# Mutating an antibody Fv against a KTSC domain-containing protein

The target is a KTSC domain-containing protein from Parachlamydiales.

Target sequence: MNKFRITIASLPDRENLVAEVFYEGVQWIEISHEVKEMVIQFYSHPSNRYWEFPLDEALNVLEKAKEKMIALGPKSPIPIDERF

Starting Fv, with its heavy chain (HC) and light chain (LC) each numbered sequentially: VH: EVQLVESGGGLVQPGGSLRLSCAASGFTVYYRRIHWVRQAPGKGLEWVASILLRYGITSYADSVKGRFTISADTSKNTAYLQMNSLRAEDTAVYYCARKPLSKGPLGLRRALAYWGQGTLVTVSS VL: DIQMTQSPSSLSASVGDRVTITCRASQSVYRNRLAWYQQKPGKAPKLLIYSADYLLSGVPSRFSGSRSGTDFTLTISSLQPEDFATYYCQQGNTYTLYTFGQGTKVELK

All structures and binding effects described here are computed, and none is measured.

## Trial 1

HC K99L and HC L101P in CDR-H3 are combined with LC Y30R in CDR-L1. The starting design cannot be placed reliably on the target, so the old residues have no assignable contacts.

The variant is strongly favored by the calculation and becomes the reference, the running best against which mutations are judged. HC L99 lies against target D13, R14 and E15, HC P101 grazes target F84, and LC R30 rests on target Y43. Leucine may fit this loop better than lysine, and proline may stiffen CDR-H3, but no single mutation can be credited.

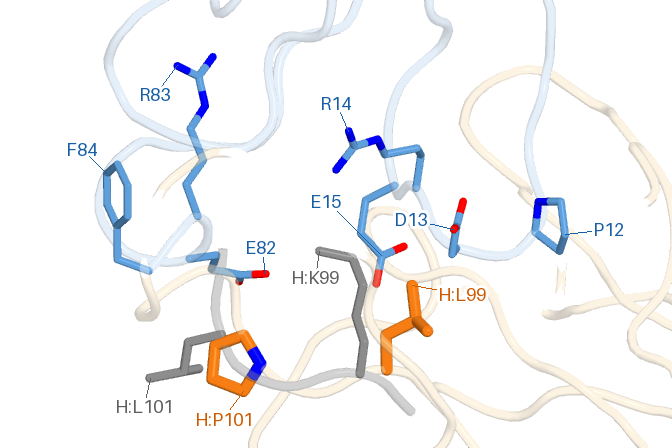
HC K99L and HC L101P beside target D13, R14, E15 and F84, with old side chains gray, new ones orange and target residues blue. Each close-up shows one of several predicted models, with close polar atoms joined by dashes; the text counts only contacts that most of the models share.

## Trial 2

HC R32N and HC R54S replace two arginines. HC R32 brushes target E15 and E82, while HC R54 hydrogen-bonds to target N16 and the E15 backbone.

The pair is predicted to bind much worse, and no reliable pose remains. Losing positive charge near acidic target residues may contribute, although the two positions need not matter equally.

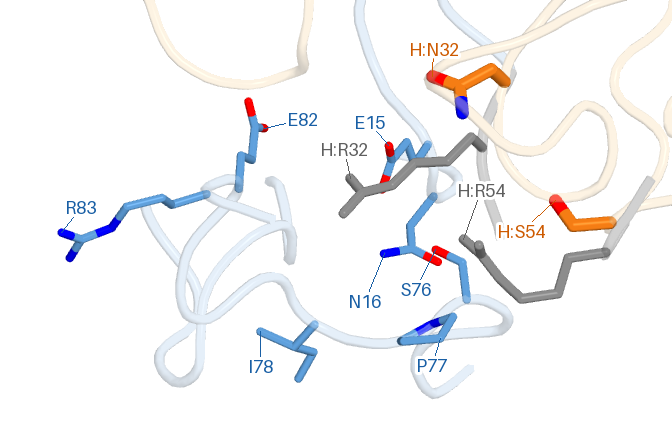
HC R32N and HC R54S with target E15, N16 and E82.

## Trial 3

HC Y55E alters a CDR-H2 tyrosine that lies against target L17.

This mutation is predicted to be severely damaging, leaving the binding mode unresolved. Glutamate probably cannot replace the ring's packing against leucine, and its charge may be unwelcome near target E15.

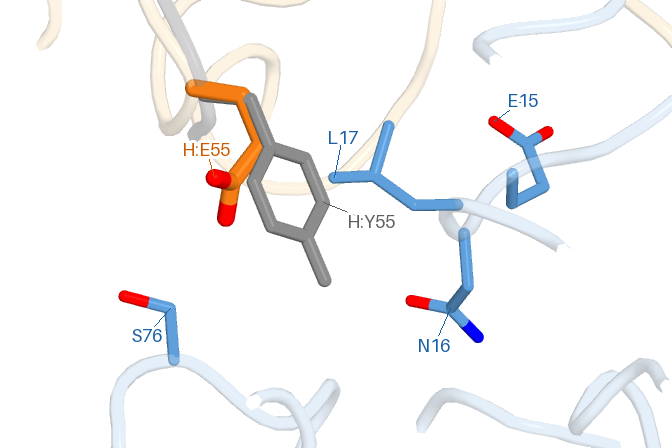
HC Y55E overlaid on the reference pose, near target E15, N16 and L17.

## Trial 4

HC R33V changes a CDR-H1 arginine that hydrogen-bonds to target S10 and the backbones of L11 and R14. The arginine also packs against target P12, and its own backbone bonds to target E15.

By the model, the variant is far less likely to bind, and it has no dependable placement. A short, nonpolar valine presumably cannot supply the hydrogen bonds that hold this target loop.

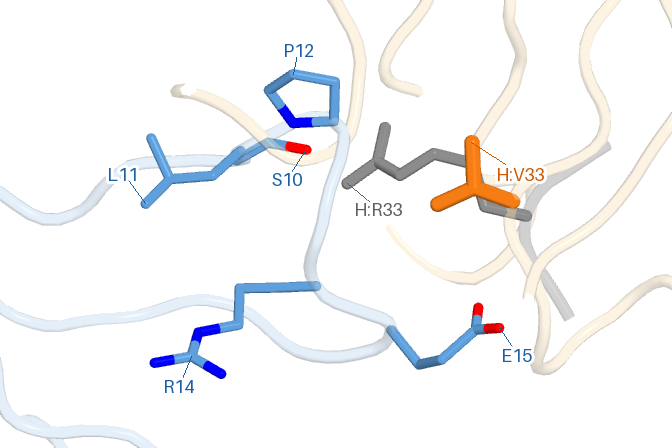
HC R33V on the reference pose, with target S10, L11, P12, R14 and E15.

## Trial 5

HC G107L, LC R30Q and LC Y95D are made together. The HC G107 backbone bonds to target Q41, and LC R30 rests on target Y43. LC Y95 packs against target L11 and hydrogen-bonds to target E20.

The set is predicted to be tolerated, with no clear gain, so the reference stays. LC D95 makes no lasting contact, and LC Q30 only skims target Q27, Y43 and S44. However, HC L107 packs against target V39 and HC R110 gains a bond to the target D13 backbone, which may offset the losses.

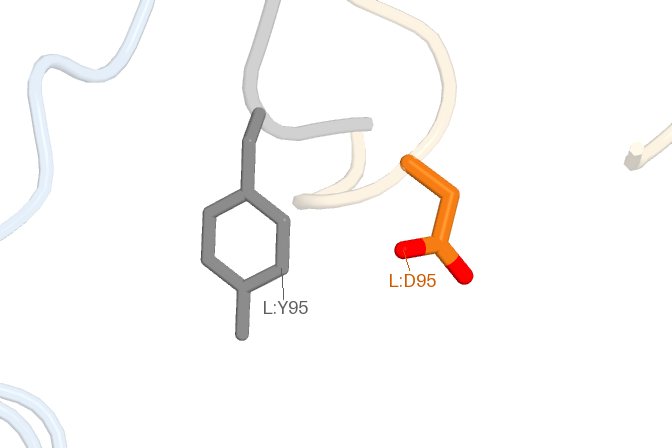
LC Y95D, with the reference binder laid onto the new pose and no target residue near enough to draw.

## Trial 6

HC L99Y is paired with LC L97M. HC L99 sits against target D13, R14 and E15, whereas LC L97 only just reaches target P12.

The calculation strongly disfavors the pair and yields no trustworthy pose. Tyrosine may be too bulky for the closely packed HC site, though an effect of the methionine cannot be excluded.

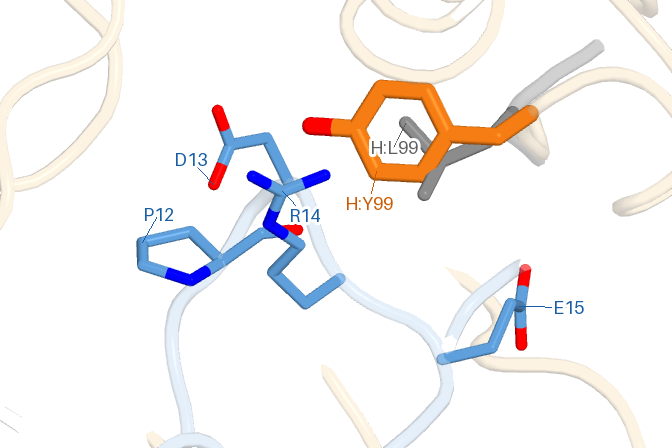
HC L99Y beside target P12, D13, R14 and E15.

## Trial 7

HC R33K and LC R33K each exchange arginine for lysine. HC R33 grips the target loop from S10 to E15, while LC R33 lightly contacts target L11, D13 and Y43.

The variant is predicted to bind about as well as the reference and is not carried forward. HC K33 keeps the bonds to target S10, L11, R14 and E15, and LC K33 forms a salt bridge with target D13. Neighboring contacts rearrange, and HC H35 loses its bond to target P12. The contrast with valine suggests that HC position 33 needs a long, positive hydrogen-bond donor.

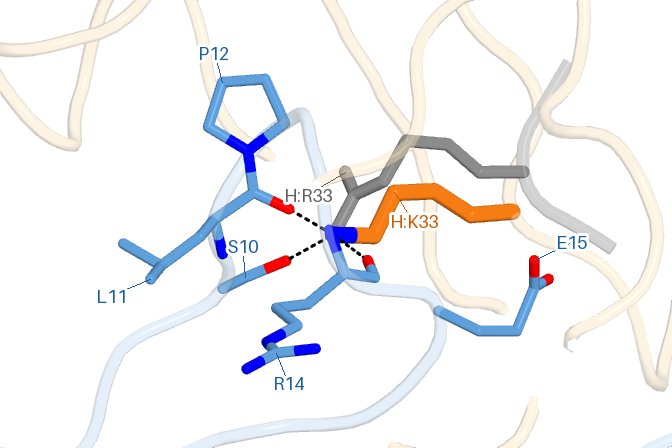
HC R33K with target S10, L11, P12, R14 and E15.

## Trial 8

HC R54G removes the CDR-H2 side chain that bonds to target N16 and the E15 backbone.

The variant is predicted to bind better and becomes the reference. HC G54 makes only glancing contact with target K75, but HC Y31 now packs against target K75 and S76 and bonds to S76 through its backbone. Some CDR-H3 packing against target R14 and V35 is lost. Glycine's small size or flexibility may let the heavy chain settle against the target loop around S76.

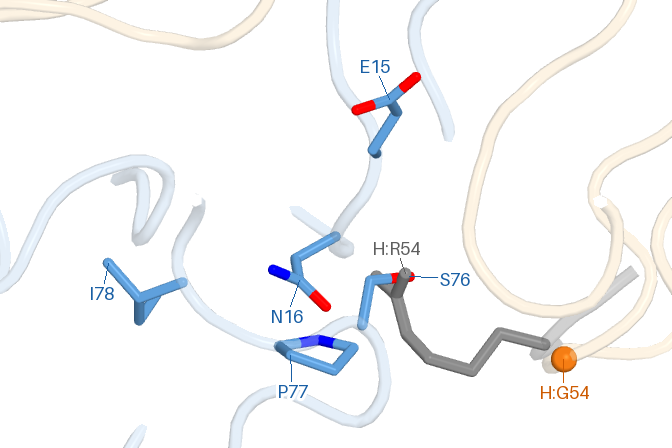
HC R54G near target E15, N16, S76 and P77.

## Trial 9

LC R33P accompanies LC Y98F. In the current reference, LC R33 forms salt bridges with target D13 and E30, close to the like charge of target R14. LC Y98 packs against target P12 and bonds to its backbone.

Predicted binding is much worse, and the model settles on no clear pose. Proline removes the charge and phenylalanine removes the hydroxyl, so either loss of polar contact could be responsible.

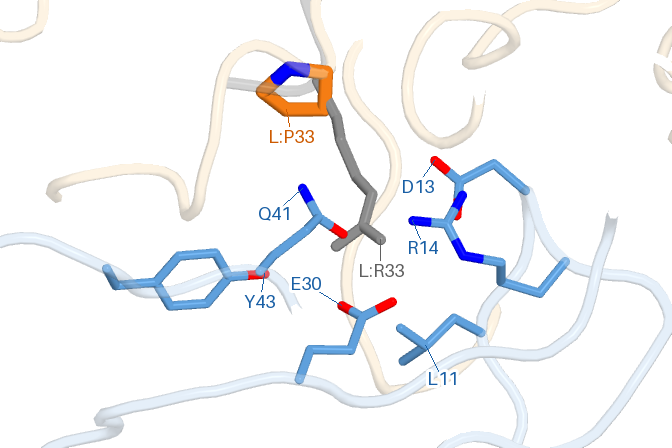
LC R33P overlaid on the reference pose, with target D13, R14, E30 and Y43.

## Trial 10

LC R31G and LC L97G introduce two glycines. LC R31 packs against target L11 and Y43, forms a salt bridge with E20 and bonds to Q27. LC L97 grazes target P12.

By the model, this variant is more likely to bind, and it becomes the reference. LC G31 has no persistent contact, and LC G97 still grazes target P12. LC R33 gains a bond to target Y43, and LC R30 trades bonds to the target Q27 and S44 backbones for one to the Q27 side chain. A backbone bond forms from HC R110 to target D13 as one from HC L108 to target R14 disappears. Thinning the arginine cluster in CDR-L1 may let the remaining side chains sit better, but neither mutation is tested alone.

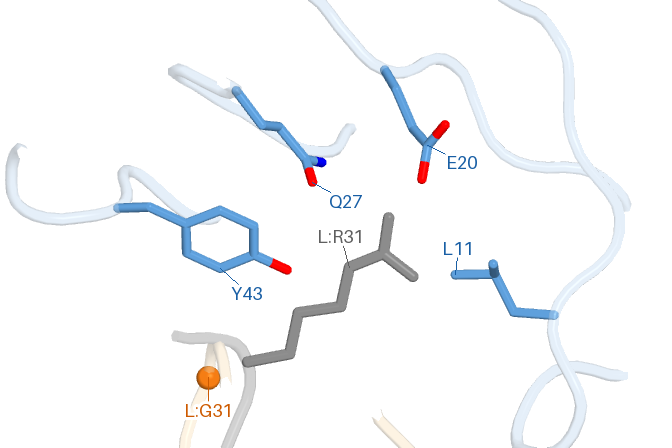
LC R31G with target L11, E20, Q27 and Y43.

## Trial 11

This trial combines HC R32Y, HC Y55L and LC T94K. HC R32 now forms a salt bridge with target E15 and bonds to the P77 backbone. HC Y55 packs against target N16, L17 and K75, bonding to N16 and the K75 backbone. LC T94 brushes target L11 and P12.

The combination is heavily disfavored by the calculation, and its contacts cannot be assigned. Losing HC Y55 is a plausible cause, as in trial 3, but the other mutations may add to the effect.

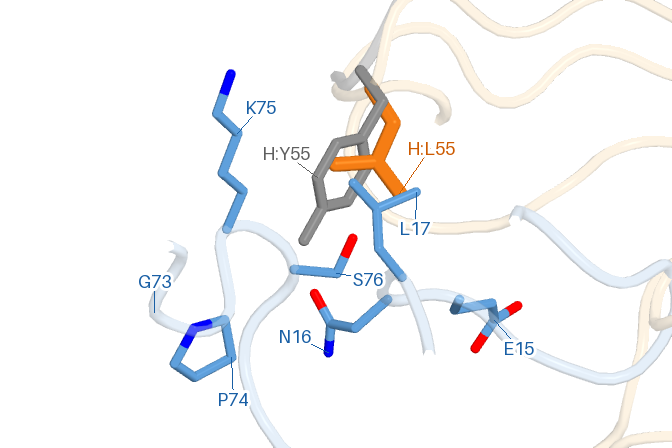
HC Y55L on the reference pose, beside target N16, L17 and K75.

## Trial 12

HC R32Y is joined by HC R33K and HC G107S. HC R32 links target E15 and P77, HC R33 holds the target loop from S10 to E15, and the HC G107 backbone bonds to target Q41.

The variant is predicted to bind far worse. HC Y32 packs against target E15 and P77 without the salt bridge, and HC S107 scarcely reaches target Q41. HC K33 keeps its hydrogen bonds, but HC Y31, HC H35 and HC Y55 lose bonds to the target. Since the lysine is tolerated in trial 7, the other mutations are the likelier causes.

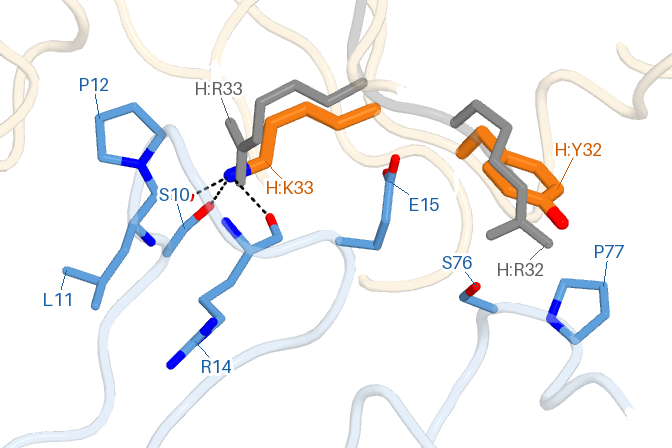
HC R32Y and HC R33K with target S10, L11, R14, E15 and P77.

## Trial 13

LC T94A trims a CDR-L3 threonine in marginal contact with target L11 and P12.

The calculation is essentially indifferent, and the reference is retained. LC A94 still brushes target P12, and HC R32 picks up packing against target I80. The threonine side chain appears to contribute little.

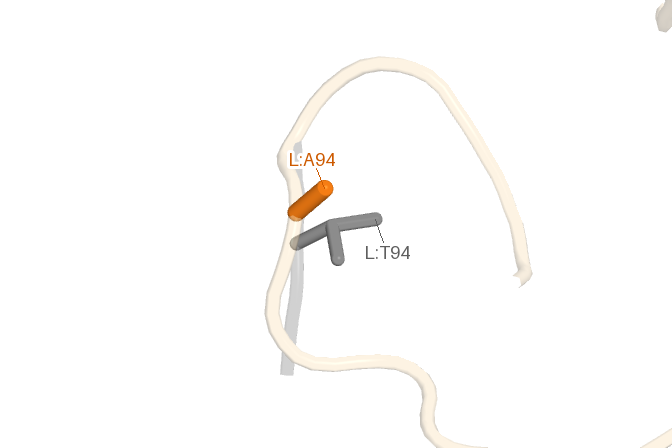
LC T94A, with no target residue close enough to be shown.

## Trial 14

HC R32Y is paired with LC T96W. HC R32 engages target E15 and P77, while LC T96 lightly touches target P12.

Together they are predicted to be highly damaging. The pose shifts, with HC Y32 packing against target E15 and P79 and bonding to D81, while LC W96 finds no stable contact. LC R33 gains a salt bridge with target D13, but HC Y31 loses its hold on target K75 and S76. Every variant with HC R32Y fares poorly, which suggests that the arginine matters, although it is never changed alone.

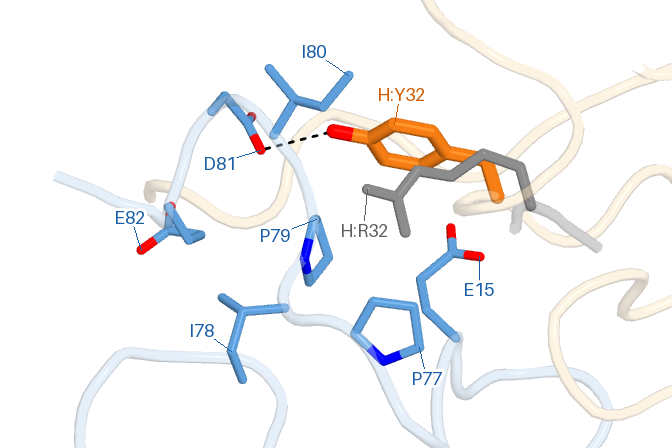
HC R32Y among target E15, P77, P79 and D81.

## Trial 15

HC H35K is combined with HC G107F. HC H35 packs against target P12 and bonds to its backbone, and the HC G107 backbone bonds to target Q41.

The model rates this variant as much less likely to bind. HC K35 keeps the hydrogen bond but loses the packing, and HC F107 makes no lasting contact. Other CDR-H3 contacts with target D13, E34 and Q41 also go. Lysine may fit target P12 poorly, or phenylalanine may displace CDR-H3, though trial 5 shows that glycine is not strictly required.

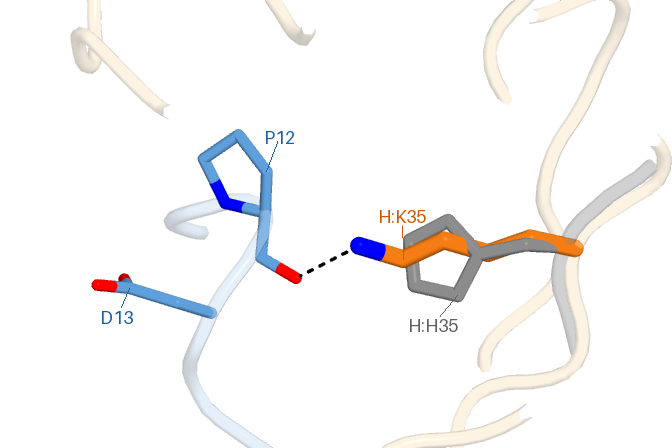
HC H35K beside target P12 and D13.

## The best design and what the target prefers

The best design comes from trial 10 and is predicted to bind far better than the start, with a confidently modelled interface. It carries HC R54G, HC K99L, HC L101P, LC Y30R, LC R31G and LC L97G.

Final sequence: VH: EVQLVESGGGLVQPGGSLRLSCAASGFTVYYRRIHWVRQAPGKGLEWVASILLGYGITSYADSVKGRFTISADTSKNTAYLQMNSLRAEDTAVYYCARLPPSKGPLGLRRALAYWGQGTLVTVSS VL: DIQMTQSPSSLSASVGDRVTITCRASQSVRGNRLAWYQQKPGKAPKLLIYSADYLLSGVPSRFSGSRSGTDFTLTISSLQPEDFATYYCQQGNTYTGYTFGQGTKVELK

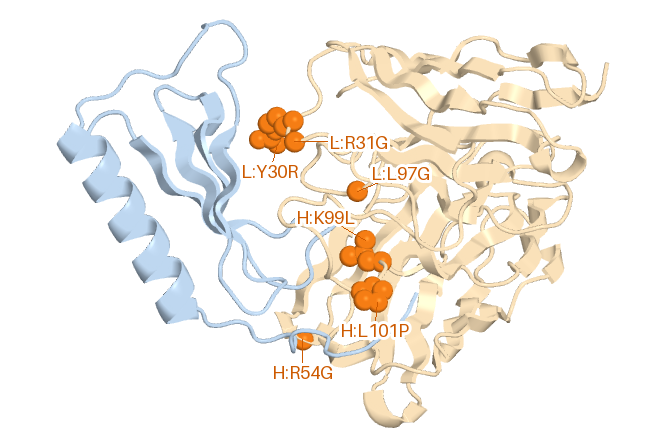
The final complex, with the target pale blue, the binder pale orange and side chains that differ from the start as orange spheres.

The predictions favor a binder that surrounds the target loop from S10 to L17 with hydrogen-bond donors and close packing. The clearest evidence supports a long, positive side chain at HC 33 and tyrosine at HC 55. Combined mutations also point to arginine at HC 32, leucine at HC 99, and the rings of HC H35 and LC Y98 against target P12.

Around this core, the model pairs arginines with acidic residues: HC R98 with target E82, HC R109 with target D13 and E30, HC R110 with target E15 and E34, and LC R33 with target E30. HC Y31 and HC P101 pack against the target's C-terminal stretch, and LC R30 rests on target Y43. Arginine is not preferred everywhere, since glycine is favored at HC 54 and, as a pair, at LC 31 and LC 97.

The predictions argue against valine at HC 33 and glutamate at HC 55. Less certainly, because these changes are never isolated, they also argue against aromatic residues at HC 32, HC 99 and HC 107, lysine at HC 35, and removing the polar groups of LC R33 and LC Y98.